# Sequence changes at an antibody Fv interface with an ArnR1-like winged helix-turn-helix protein

The target is an ArnR1-like winged helix-turn-helix domain-containing protein from the TACK group.

Target sequence: MPIVPYNSLPWQALEILRVLHEDFDGRASLADLSGRVNLGGEEGRSKIALTDYYINKYLKGKYVSVELVEKKLYVNITEVGESIARRYSDFMSYEERMPLKKMKKKIKVEKIVGDKS

Starting Fv, heavy chain (HC) and light chain (LC), each numbered sequentially: VH: QVQLLESGGKLVKPGGSLRLSCAASGFTFSSRKMIWIRQAPGKGLEWISYIYSGGARKIYADSLMGRFTISRDNAKNSLYLQMNSLRTEDTAVYYCARDIIGRSSPSSLSPIFLHWGQGTLVTVSS VL: DIVMTQSPLSLPVTPGEPASISCRSSQSLVDVFGDTFLEWYLQKPGQSPQLLIYLVSNRASGVPDRFSGSGSGTDFTLKISRVEAEDAGVYYCMQTRHKTLTFGGGTKVEIK

Predicted structure:
């Protein structure tokens, strides 16, 4: 049985999958998706450009498909992507055994939306 | 320590409405899927609904026929269940729950189980 | 919805003897990665359910090794090698593979 090591995906890619799955039921325009995710980008950096970067580098093909419809880019989650998104969306608060534990040091409780531990 | 505390259960007449609350603490509420489950007296467990962490996506058991609405307020760490058109069959202890993730293997993560509150009793009787 | 069928409905057991509980699902609980999303819970009298087994055969933290789970695809078994008094209660299987969550009907284990 092949095990898909989603540990190889950066947390930003996992967050894109989570939001796409949870908030958009697996399909969203790049613009809408970019507006909903928080990828920890620097002030002044385009949210669309940052989201597009992670999609193209880590997600496109295996975890999402991208299509152009009337000059808008749409992102569609694949079955593999959905399975990972479901696992990751349940993962975020049980951080002590996961790679997200490393990433949490960067986004301390006083700066993080929703984390109160 | 993780805590889930349900409240709002009481005696209601058939056809009435009731809103249940679940106060959460000890974890990052806004990052977790939240769940309502009920258990009629002397009966088994029945899943009602869950709501994803952002609050936009919600899934319901078919048996509820649109009578119940799940919602959450992430700023207040609270989960809600609005119950309308109550029937005697809705008499049950209502539990809120969250899922807990574990590692099924060194390279895989899976949701493992539910963490349950204490429950609140809803009685629907004339 | 997925139907989860448990048997037996009631299981009186003498302390020290083995117990076996069956659970069947109407559809496969295996996902695209090969994980099988079947859990077992115990609800002791007056308590909320507590996790015993996850992903078919993995014991939750603190669960004694007399509890074991097995099975595949659609057919699952929980075994208690030597039942103790504190094992009394209602045992439920639950699936989380599909869009809806489904519990089995429960098996009441009574200590004789």
């Amino acid at each position: 049985m092949p095990i898909v090591p989603y540990n190889s995906l950066p947390w930003q890619a996992l967050e894109i999958l989570r939001v796409l799955h949870e908030d958009f039921d697996g399909r969203a325009s790049l613009a809408d998706l970019s507006g909903r995710v928080n990828l920890g980008g620097e002030e002044g950096r385009s949210k669309i450009a940052l989201t597009d970067y992670y999609i193209n580098k880590y997600l496109k093909g295996k975890y999402v498909s991208v299509e152009l419809v009337e000059k808008k880019l749409y992102v569609n989650i694949t079955e593999v992507g959905e399975s990972i998104a479901r696992r990751y969306s349940d993962f975020m608060s049980y951080e002590e055994r996961m790679p997200l534990k490393k990433m949490k040091k960067k986004i301390k409780v006083e700066k993080i939306v929703g984390d109160k531990s | 320590q993780v805590q889930l505390l349900e409240s709002g259960g009481k005696l209601v007449k058939p056809g009435g409405s009731l809103r249940l609350s679940c106060a959460a603490s000890g974890f990052t509420f806004s990052s977790r899927k939240m769940i309502w489950i009920r258990q009629a007296p002397g009966k088994g467990l029945e899943w009602i609904s869950y709501i994803y962490s952002g609050g936009a996506r919600k899934i319901y058991a078919d048996s509820l026929m649109g009578r119940f609405t799940i919602s959450r307020d992430n700023a207040k760490n609270s989960l809600y269940l609005q119950m309308n058109s109550l029937r005697t069959e809705d008499t049950a202890v209502y539990y809120c729950a969250r899922d807990i993730i574990g590692r099924s293997s060194p390279s895989s993560l899976s949701p493992i189980f539910l963490h349950w509150g204490q429950g609140t009793l809803v009685t629907v009787s004339s | 919805d997925i139907v989860m069928t448990q048997s037996p409905l009631s299981l009186p057991v003498t302390p020290g003897e083995p117990a076996s509980i069956s659970c069947r699902s109407s559809q496969s609980l295996v996902d695209v990665f090969g994980d099988t999303f079947l859990e077992w819970y115990l609800q002791k009298p007056g308590q909320s359910p507590q996790l015993l087994i996850y992903l078919v055969s993995n014991r939750a933290s603190g669960v004694p090794d007399r509890f074991s789970g097995s099975g595949s695809g659609t057919d699952f078994t929980l075994k208690i090698s030597r039942v103790e008094a504190e094992d009394a209660g209602v045992y439920y299987c639950m699936q989380t593979r599909h869009k809806t969550l489904t519990f089995g009907g429960g098996t009441k284990v009574e200590i004789k």

Every structure and every verdict on binding here comes from computation; nothing has been measured in the laboratory.

## CDR-H2 and the tip of CDR-L1

The first mutant has histidine in place of HC Tyr52 and asparagine in place of HC Ser53, both in CDR-H2, plus glutamine in place of HC Gly102 in CDR-H3. It is a poorer predicted binder than the starting design, which remains the baseline. There, Tyr52 hydrogen-bonds to target His21 and packs against target Glu22, Ser53 hydrogen-bonds to Glu22, and Gly102 has no steady contact. The mutant's placement is too uncertain to show what replaces these contacts. Histidine's smaller ring may fill the site of Tyr52 less well, but the three replacements cannot be separated.

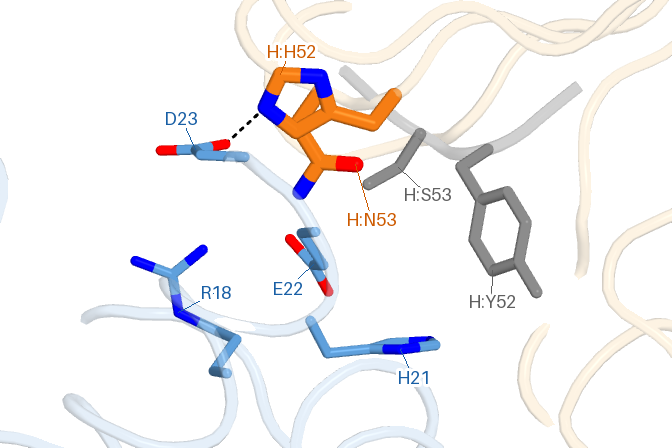
Close-up of histidine in place of HC Tyr52 and asparagine in place of HC Ser53, with the old side chains gray, the new ones orange and target residues, including His21 and Glu22, blue. Each close-up shows one of several predicted models, with close polar atoms joined by dashes; the discussion ignores those that don't recur across predictions.

The next mutant combines lysine in place of HC Ser53, arginine in place of HC Ala56, also in CDR-H2, and leucine in place of LC Phe33 in CDR-L1. It is favored by the calculation and becomes the baseline. Lys53 forms a salt bridge with target Glu22 and hydrogen-bonds to the backbone of target Ser89. Ala56 makes only slight contact with target Asp23, whereas Arg56 forms a salt bridge with it and packs on target Arg36, despite their like charges. Leu33 keeps the packing on target Ser83, Ile84 and Arg87, gives up Val4 and Val80, and reaches Pro5. The pose shifts, and Tyr52 loses its hydrogen bond to His21. The likeliest gain is the pairing of new positive charges with target acids, though the share of each replacement is unknown.

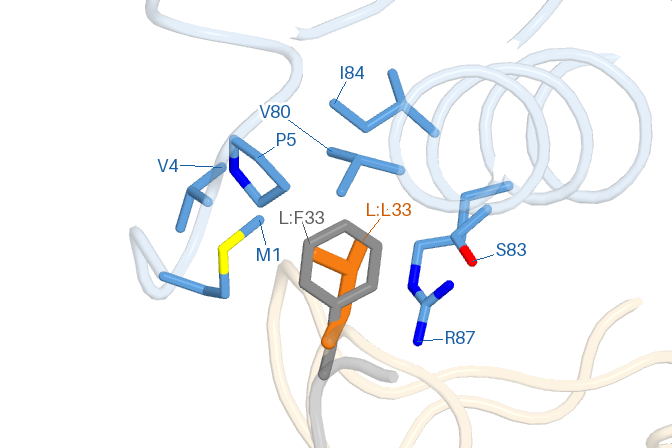
Close-up of leucine in place of LC Phe33, with target residues including Pro5, Ser83, Ile84 and Arg87.

## CDR-H3 and the charged contacts around it

This mutant carries valine in place of HC Ile101 and lysine in place of HC Pro106, both in CDR-H3, with leucine in place of LC Asp31 in CDR-L1. The calculation strongly disfavors it, and the baseline stands. In the baseline, Ile101 packs on target Asp90 and Phe91, Pro106 makes slight contact with target Tyr6, and Asp31 forms a salt bridge with target Arg87. No reliable placement emerges for the mutant. Leucine is uncharged and cannot pair with Arg87, which may contribute to the large drop.

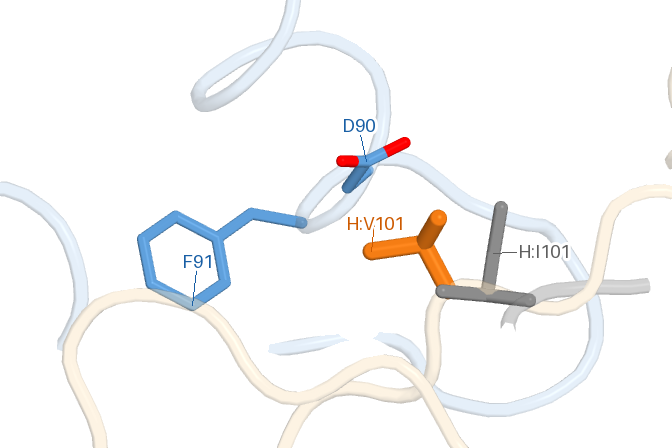
Close-up of valine in place of HC Ile101, with target Asp90 and Phe91.

Next come tryptophan in place of HC Leu109 in CDR-H3, glutamate in place of LC Asp31 and tyrosine in place of LC Lys99 in CDR-L3. This mutant is predicted to bind worse, so the baseline is unchanged. Trp109 still packs on target Arg87 but loses target Phe91. Glu31 keeps the salt bridge with Arg87 and adds a hydrogen bond to target Ser83. Tyr99 gives up the salt bridge of Lys99 with target Asp25 for a slight contact with target Glu82. In the shifted pose, HC Arg56 no longer packs on Arg36, nor HC Arg57 on Glu22. The lost charge pair at position 99 is one plausible cost.

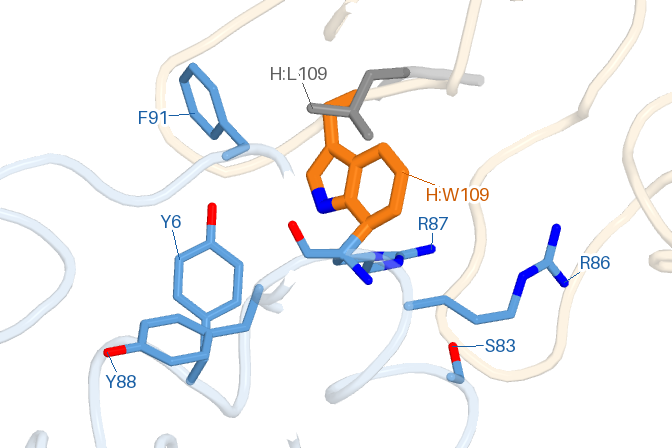
Close-up of tryptophan in place of HC Leu109, with target residues including Arg87 and Phe91.

Another mutant has serine in place of HC Arg57 in CDR-H2, threonine in place of HC Ser110 in CDR-H3 and glycine in place of LC Asp35 in CDR-L1. These replacements together are predicted to diminish binding greatly, and the baseline holds. Arg57 hydrogen-bonds to both the side chain and the backbone of target His21, packs on Glu22 and Asp25, and forms a salt bridge with Asp25. Asp35 forms a salt bridge with Arg87, while Ser110 only grazes Phe91. The mutant's own contacts cannot be read with confidence. Serine and glycine each remove a charge that faces an opposite one, a probable reason for the loss.

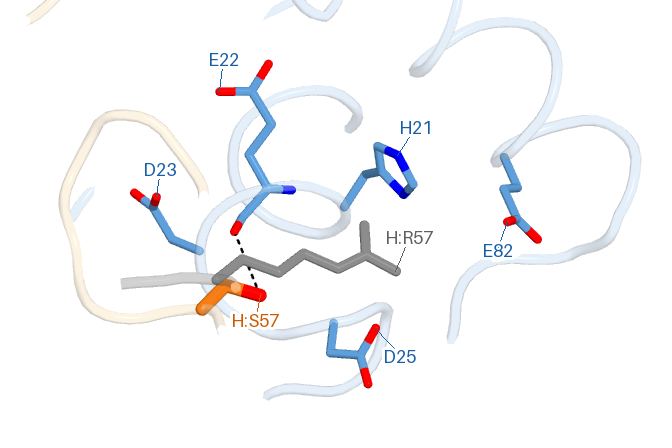
Close-up of serine in place of HC Arg57, with target residues including His21, Glu22 and Asp25.

## CDR-L1 against the target helices

Here threonine stands in place of HC Tyr52, phenylalanine in place of LC Val32 and glycine in place of LC Phe37, the last two in CDR-L1. The modelled interaction gets much weaker, and the baseline is retained. In the baseline, Tyr52 packs on Glu22, Val32 on target Glu79 and Val80, and Phe37 on target Arg86. The model gives no dependable view of the replacements in place. Threonine and glycine both give up aromatic surface, which may matter, but Phe32 changes at the same time.

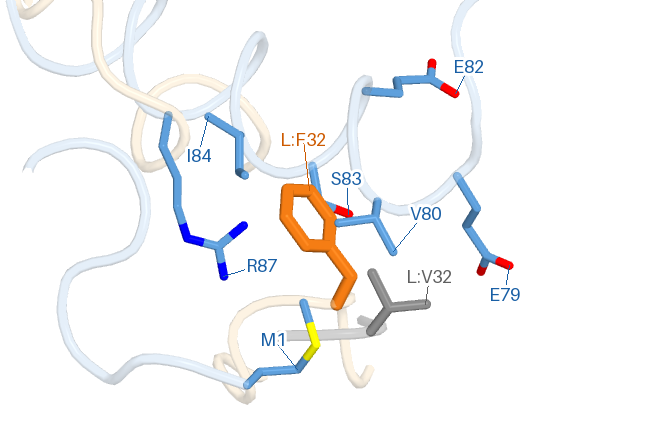
Close-up of phenylalanine in place of LC Val32, with the mutant laid onto the earlier design's pose and target residues including Glu79 and Val80.

The following mutant has histidine in place of HC Arg56, alanine in place of HC Ser108 in CDR-H3 and lysine in place of LC Leu33. It is a far poorer predicted binder, and the baseline stays. Arg56 contributes its salt bridge with Asp23 and its packing on Arg36, and Leu33 packs on Pro5, Ser83, Ile84 and Arg87; Ser108 has no steady contact to lose. The mutant's position on the target is unclear. Lysine probably suits position 33 badly, since it brings a positive charge to a partly greasy site beside Arg87.

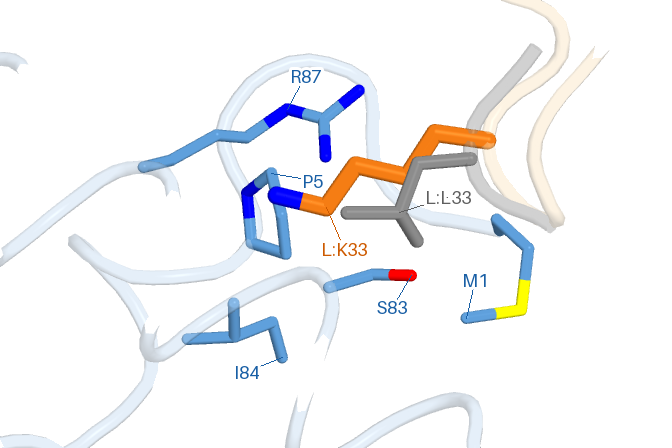
Close-up of lysine in place of LC Leu33, with the mutant laid onto the earlier design's pose and target residues including Pro5, Ile84 and Arg87.

Tyrosine in place of HC Arg56, phenylalanine in place of LC Val32 and asparagine in place of LC Leu33 make up another mutant. It is disfavored by the calculation and does not displace the baseline. At stake are the same Arg56 and Leu33 contacts and the packing of Val32 on Glu79 and Val80. Again, the new contacts cannot be assigned reliably. Tyrosine lacks the charge that pairs with Asp23, one likely factor among three replacements.

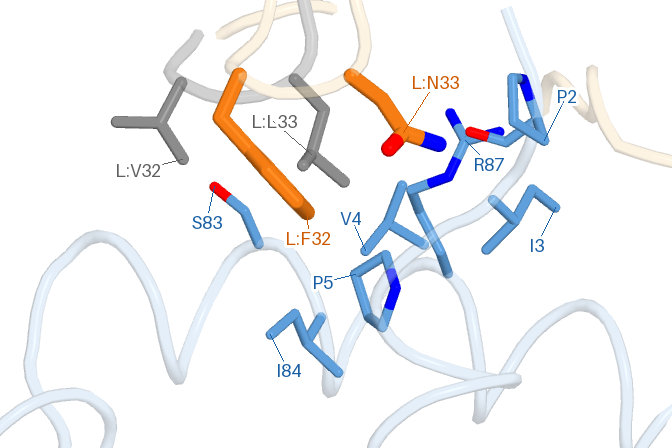
Close-up of asparagine in place of LC Leu33 and phenylalanine in place of LC Val32, with target residues including Ser83, Ile84 and Arg87.

Two CDR-L1 replacements come next: tyrosine in place of LC Val32 and tryptophan in place of LC Asp35. The mutant is predicted to bind much worse, leaving the baseline as it is. Val32 packs on Glu79 and Val80, and Asp35 holds its salt bridge with Arg87. How the two larger side chains sit is not resolved with confidence. Tryptophan has no negative charge to offer Arg87, a likely part of the cost.

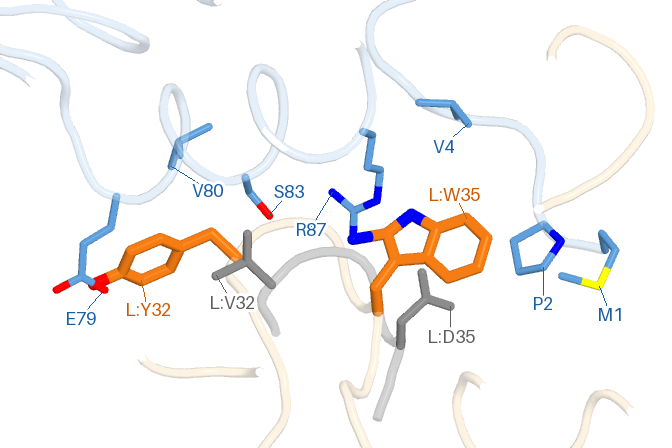
Close-up of tyrosine in place of LC Val32 and tryptophan in place of LC Asp35, with target residues including Glu79, Val80 and Arg87.

## CDR-H1, CDR-H3 and the His21 region

This mutant joins asparagine in place of HC Ser31 in CDR-H1 with proline in place of HC Ile101 and phenylalanine in place of HC Ser107, both in CDR-H3. It is a better predicted binder and becomes the new baseline. Ser31 only brushes target Ser93, while Asn31 packs on it and hydrogen-bonds to it through its own backbone. Pro101 moves from Asp90 and Phe91 to Ser93 and target Tyr94. Phe107 packs on Pro5 and Tyr6, where Ser107 has no steady contact. With the pose shifted, Arg57 also packs on His21 and forms a salt bridge with Glu82, and Pro106 packs on Phe91. The added nonpolar surface of Phe107 may help, but no replacement is tested alone.

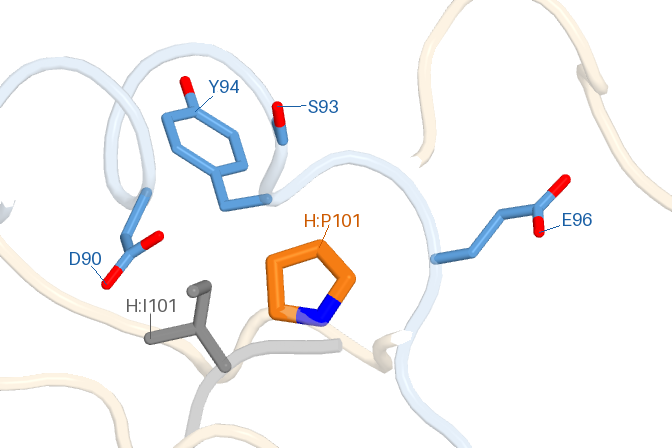
Close-up of proline in place of HC Ile101, with the old binder laid onto the new pose and target residues including Asp90, Ser93 and Tyr94.

Glutamine in place of HC Tyr52 is now paired with lysine in place of HC Ser105 in CDR-H3. The pair is predicted to diminish binding, and the baseline is kept. Tyr52 packs on His21 and Glu22; Gln52 keeps only Glu22. Lys105 has no steady contact, where Ser105 makes a slight one with Phe91. In the shifted pose, Arg57 loses both hydrogen bonds to His21 and its packing there. Glutamine's lack of an aromatic ring probably weakens the contact with His21.

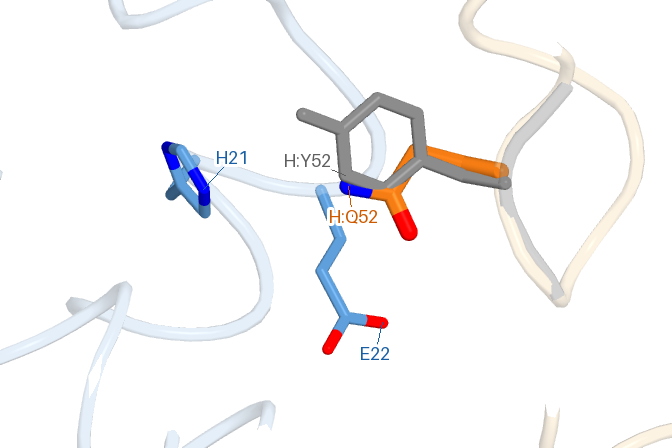
Close-up of glutamine in place of HC Tyr52, with the old binder laid onto the new pose and target His21 and Glu22.

The next mutant has lysine in place of HC Arg57, glutamine in place of LC Asp35 and lysine in place of LC Ser61 in CDR-L2. It is a poorer predicted binder, so the baseline persists. Lys57 keeps the hydrogen bond to the backbone of His21, the packing on Glu22 and Asp25, and the salt bridge with Asp25. It loses the hydrogen bond to the His21 side chain, the packing there and the salt bridge with Glu82. Gln35 packs on Arg87 without a salt bridge, and position 61 has no steady contact before or after. Elsewhere, Leu109 gains packing on Phe91 and Pro101 loses Ser93. Neutral glutamine cannot replace Asp35's charge, a likely contributor.

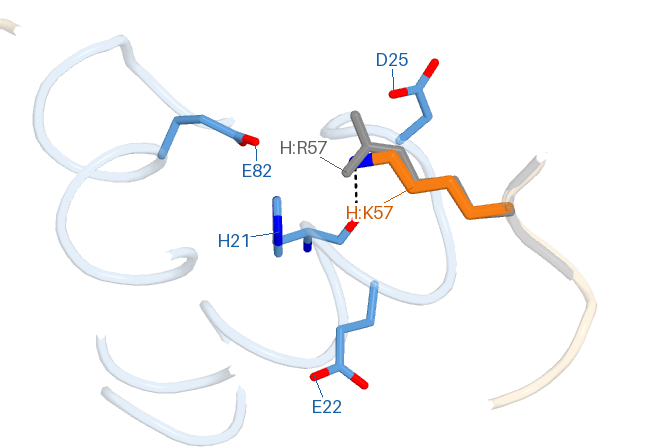
Close-up of lysine in place of HC Arg57, with the old binder laid onto the new pose and target residues including His21, Asp25 and Glu82.

## Outer contacts of CDR-H1, CDR-L1 and CDR-H3

Valine in place of HC Lys33 in CDR-H1, asparagine in place of HC Ser110 and arginine in place of LC Phe37 are made together. The calculation disfavors this mutant by a wide margin, and the baseline is unchanged. Lys33 has no steady contact in this baseline, Ser110 makes only a slight one with Asp90, and Phe37 packs on Arg86. The mutant cannot be placed with confidence. Arginine at position 37 probably sets like charge against Arg86.

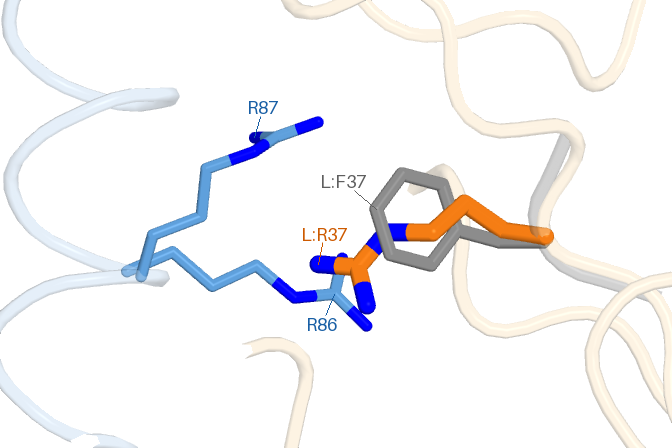
Close-up of arginine in place of LC Phe37, with the mutant laid onto the earlier design's pose and target Arg86 and Arg87.

Threonine in place of HC Tyr52 returns, now with methionine in place of HC Leu109 and leucine in place of HC His115 in CDR-H3. The modelled interaction gets weaker, and the baseline remains. Thr52 makes only slight contact with Glu22, and Met109 loses the packing of Leu109 on Arg87. Position 115 has no steady contact either way. As the pose shifts, Arg57 loses its hydrogen bond to the His21 side chain, its packing there and its salt bridge with Glu82. Threonine is probably too small to cover what Tyr52 covers.

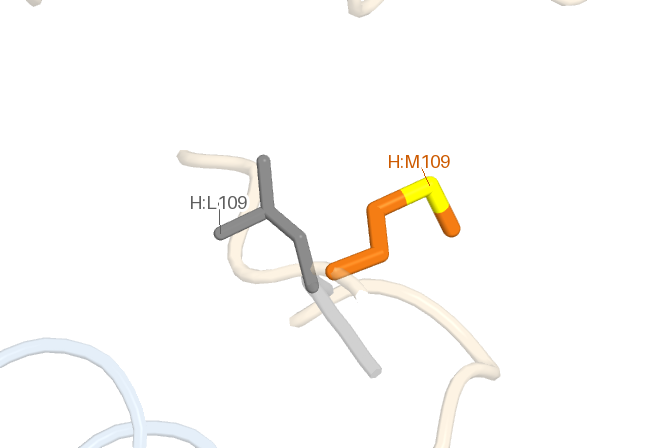
Close-up of methionine in place of HC Leu109, with the old binder laid onto the new pose and no target residue near enough to be drawn.

Phenylalanine in place of HC Tyr52 and phenylalanine in place of HC Leu109 form the next mutant. It is predicted to bind better and becomes the baseline. Phe52 keeps the packing on His21 and Glu22. Phe109 leaves Arg87 and packs on Asp90, Phe91 and Tyr94. In the shifted pose, HC Arg103 gains a salt bridge with target Glu95 and Leu33 regains Ile84, while Arg57 loses Glu82 and Pro106 loses Phe91. Phe109's aromatic surface probably suits Phe91 and Tyr94, though its effect is not isolated from that of Phe52.

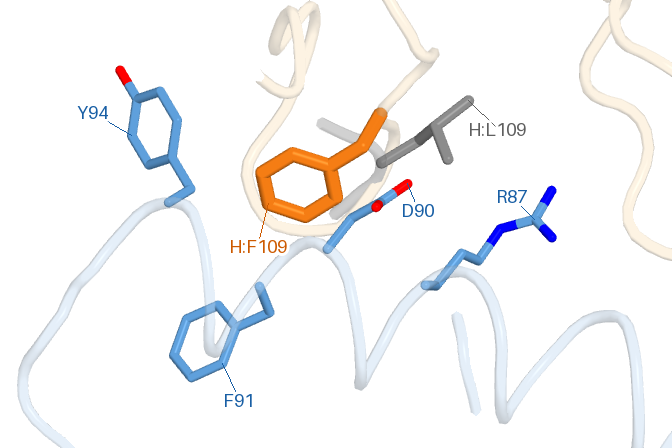
Close-up of phenylalanine in place of HC Leu109, with target Arg87, Asp90, Phe91 and Tyr94.

This last mutant is the overall best, and a far better predicted binder than the starting design.

Final Fv, heavy and light chains: VH: QVQLLESGGKLVKPGGSLRLSCAASGFTFSNRKMIWIRQAPGKGLEWISYIFKGGRRKIYADSLMGRFTISRDNAKNSLYLQMNSLRTEDTAVYYCARDIPGRSSPFSFSPIFLHWGQGTLVTVSS VL: DIVMTQSPLSLPVTPGEPASISCRSSQSLVDVLGDTFLEWYLQKPGQSPQLLIYLVSNRASGVPDRFSGSGSGTDFTLKISRVEAEDAGVYYCMQTRHKTLTFGGGTKVEIK

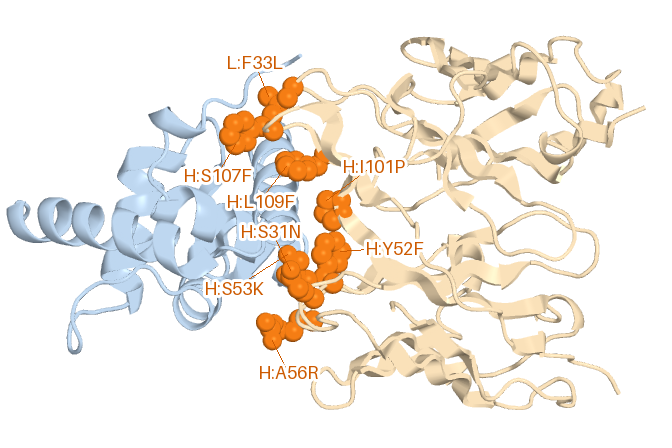
The whole final complex, with the target pale blue, the binder pale orange and the side chains that differ from the start shown as orange spheres.

## What this target wants from a binder

The predictions favor positive charge in CDR-H2, facing the target's acids: lysine at HC 53 for Glu22, and arginine at HC 56 for Asp23 and at HC 57 for His21 and Asp25. Lysine at 57 keeps some of those contacts, but its mutant still ranks lower. HC 52 favors a flat aromatic side chain; phenylalanine serves, while histidine, threonine and glutamine appear only in poorer mutants.

In CDR-H3, phenylalanine at HC 107 and 109 supplies nonpolar contact with Tyr6, Phe91 and Tyr94. Aromaticity alone does not settle position 109, since tryptophan there belongs to a poorer mutant. Proline at HC 101 and asparagine at HC 31 come with better predicted binding, but only together with Phe107.

On the light chain, aspartate at 31 and 35 suits Arg87, and lysine at 99 suits Asp25. Glutamate at 31 keeps the charge pair, so its poorer result may stem from its companions. Valine at 32, leucine at 33 and phenylalanine at 37 are the favored nonpolar contacts; larger aromatics at 32, polar or charged side chains at 33, and glycine or arginine at 37 are best avoided. Because nearly every replacement is tested in company, these remain preferences to test one at a time.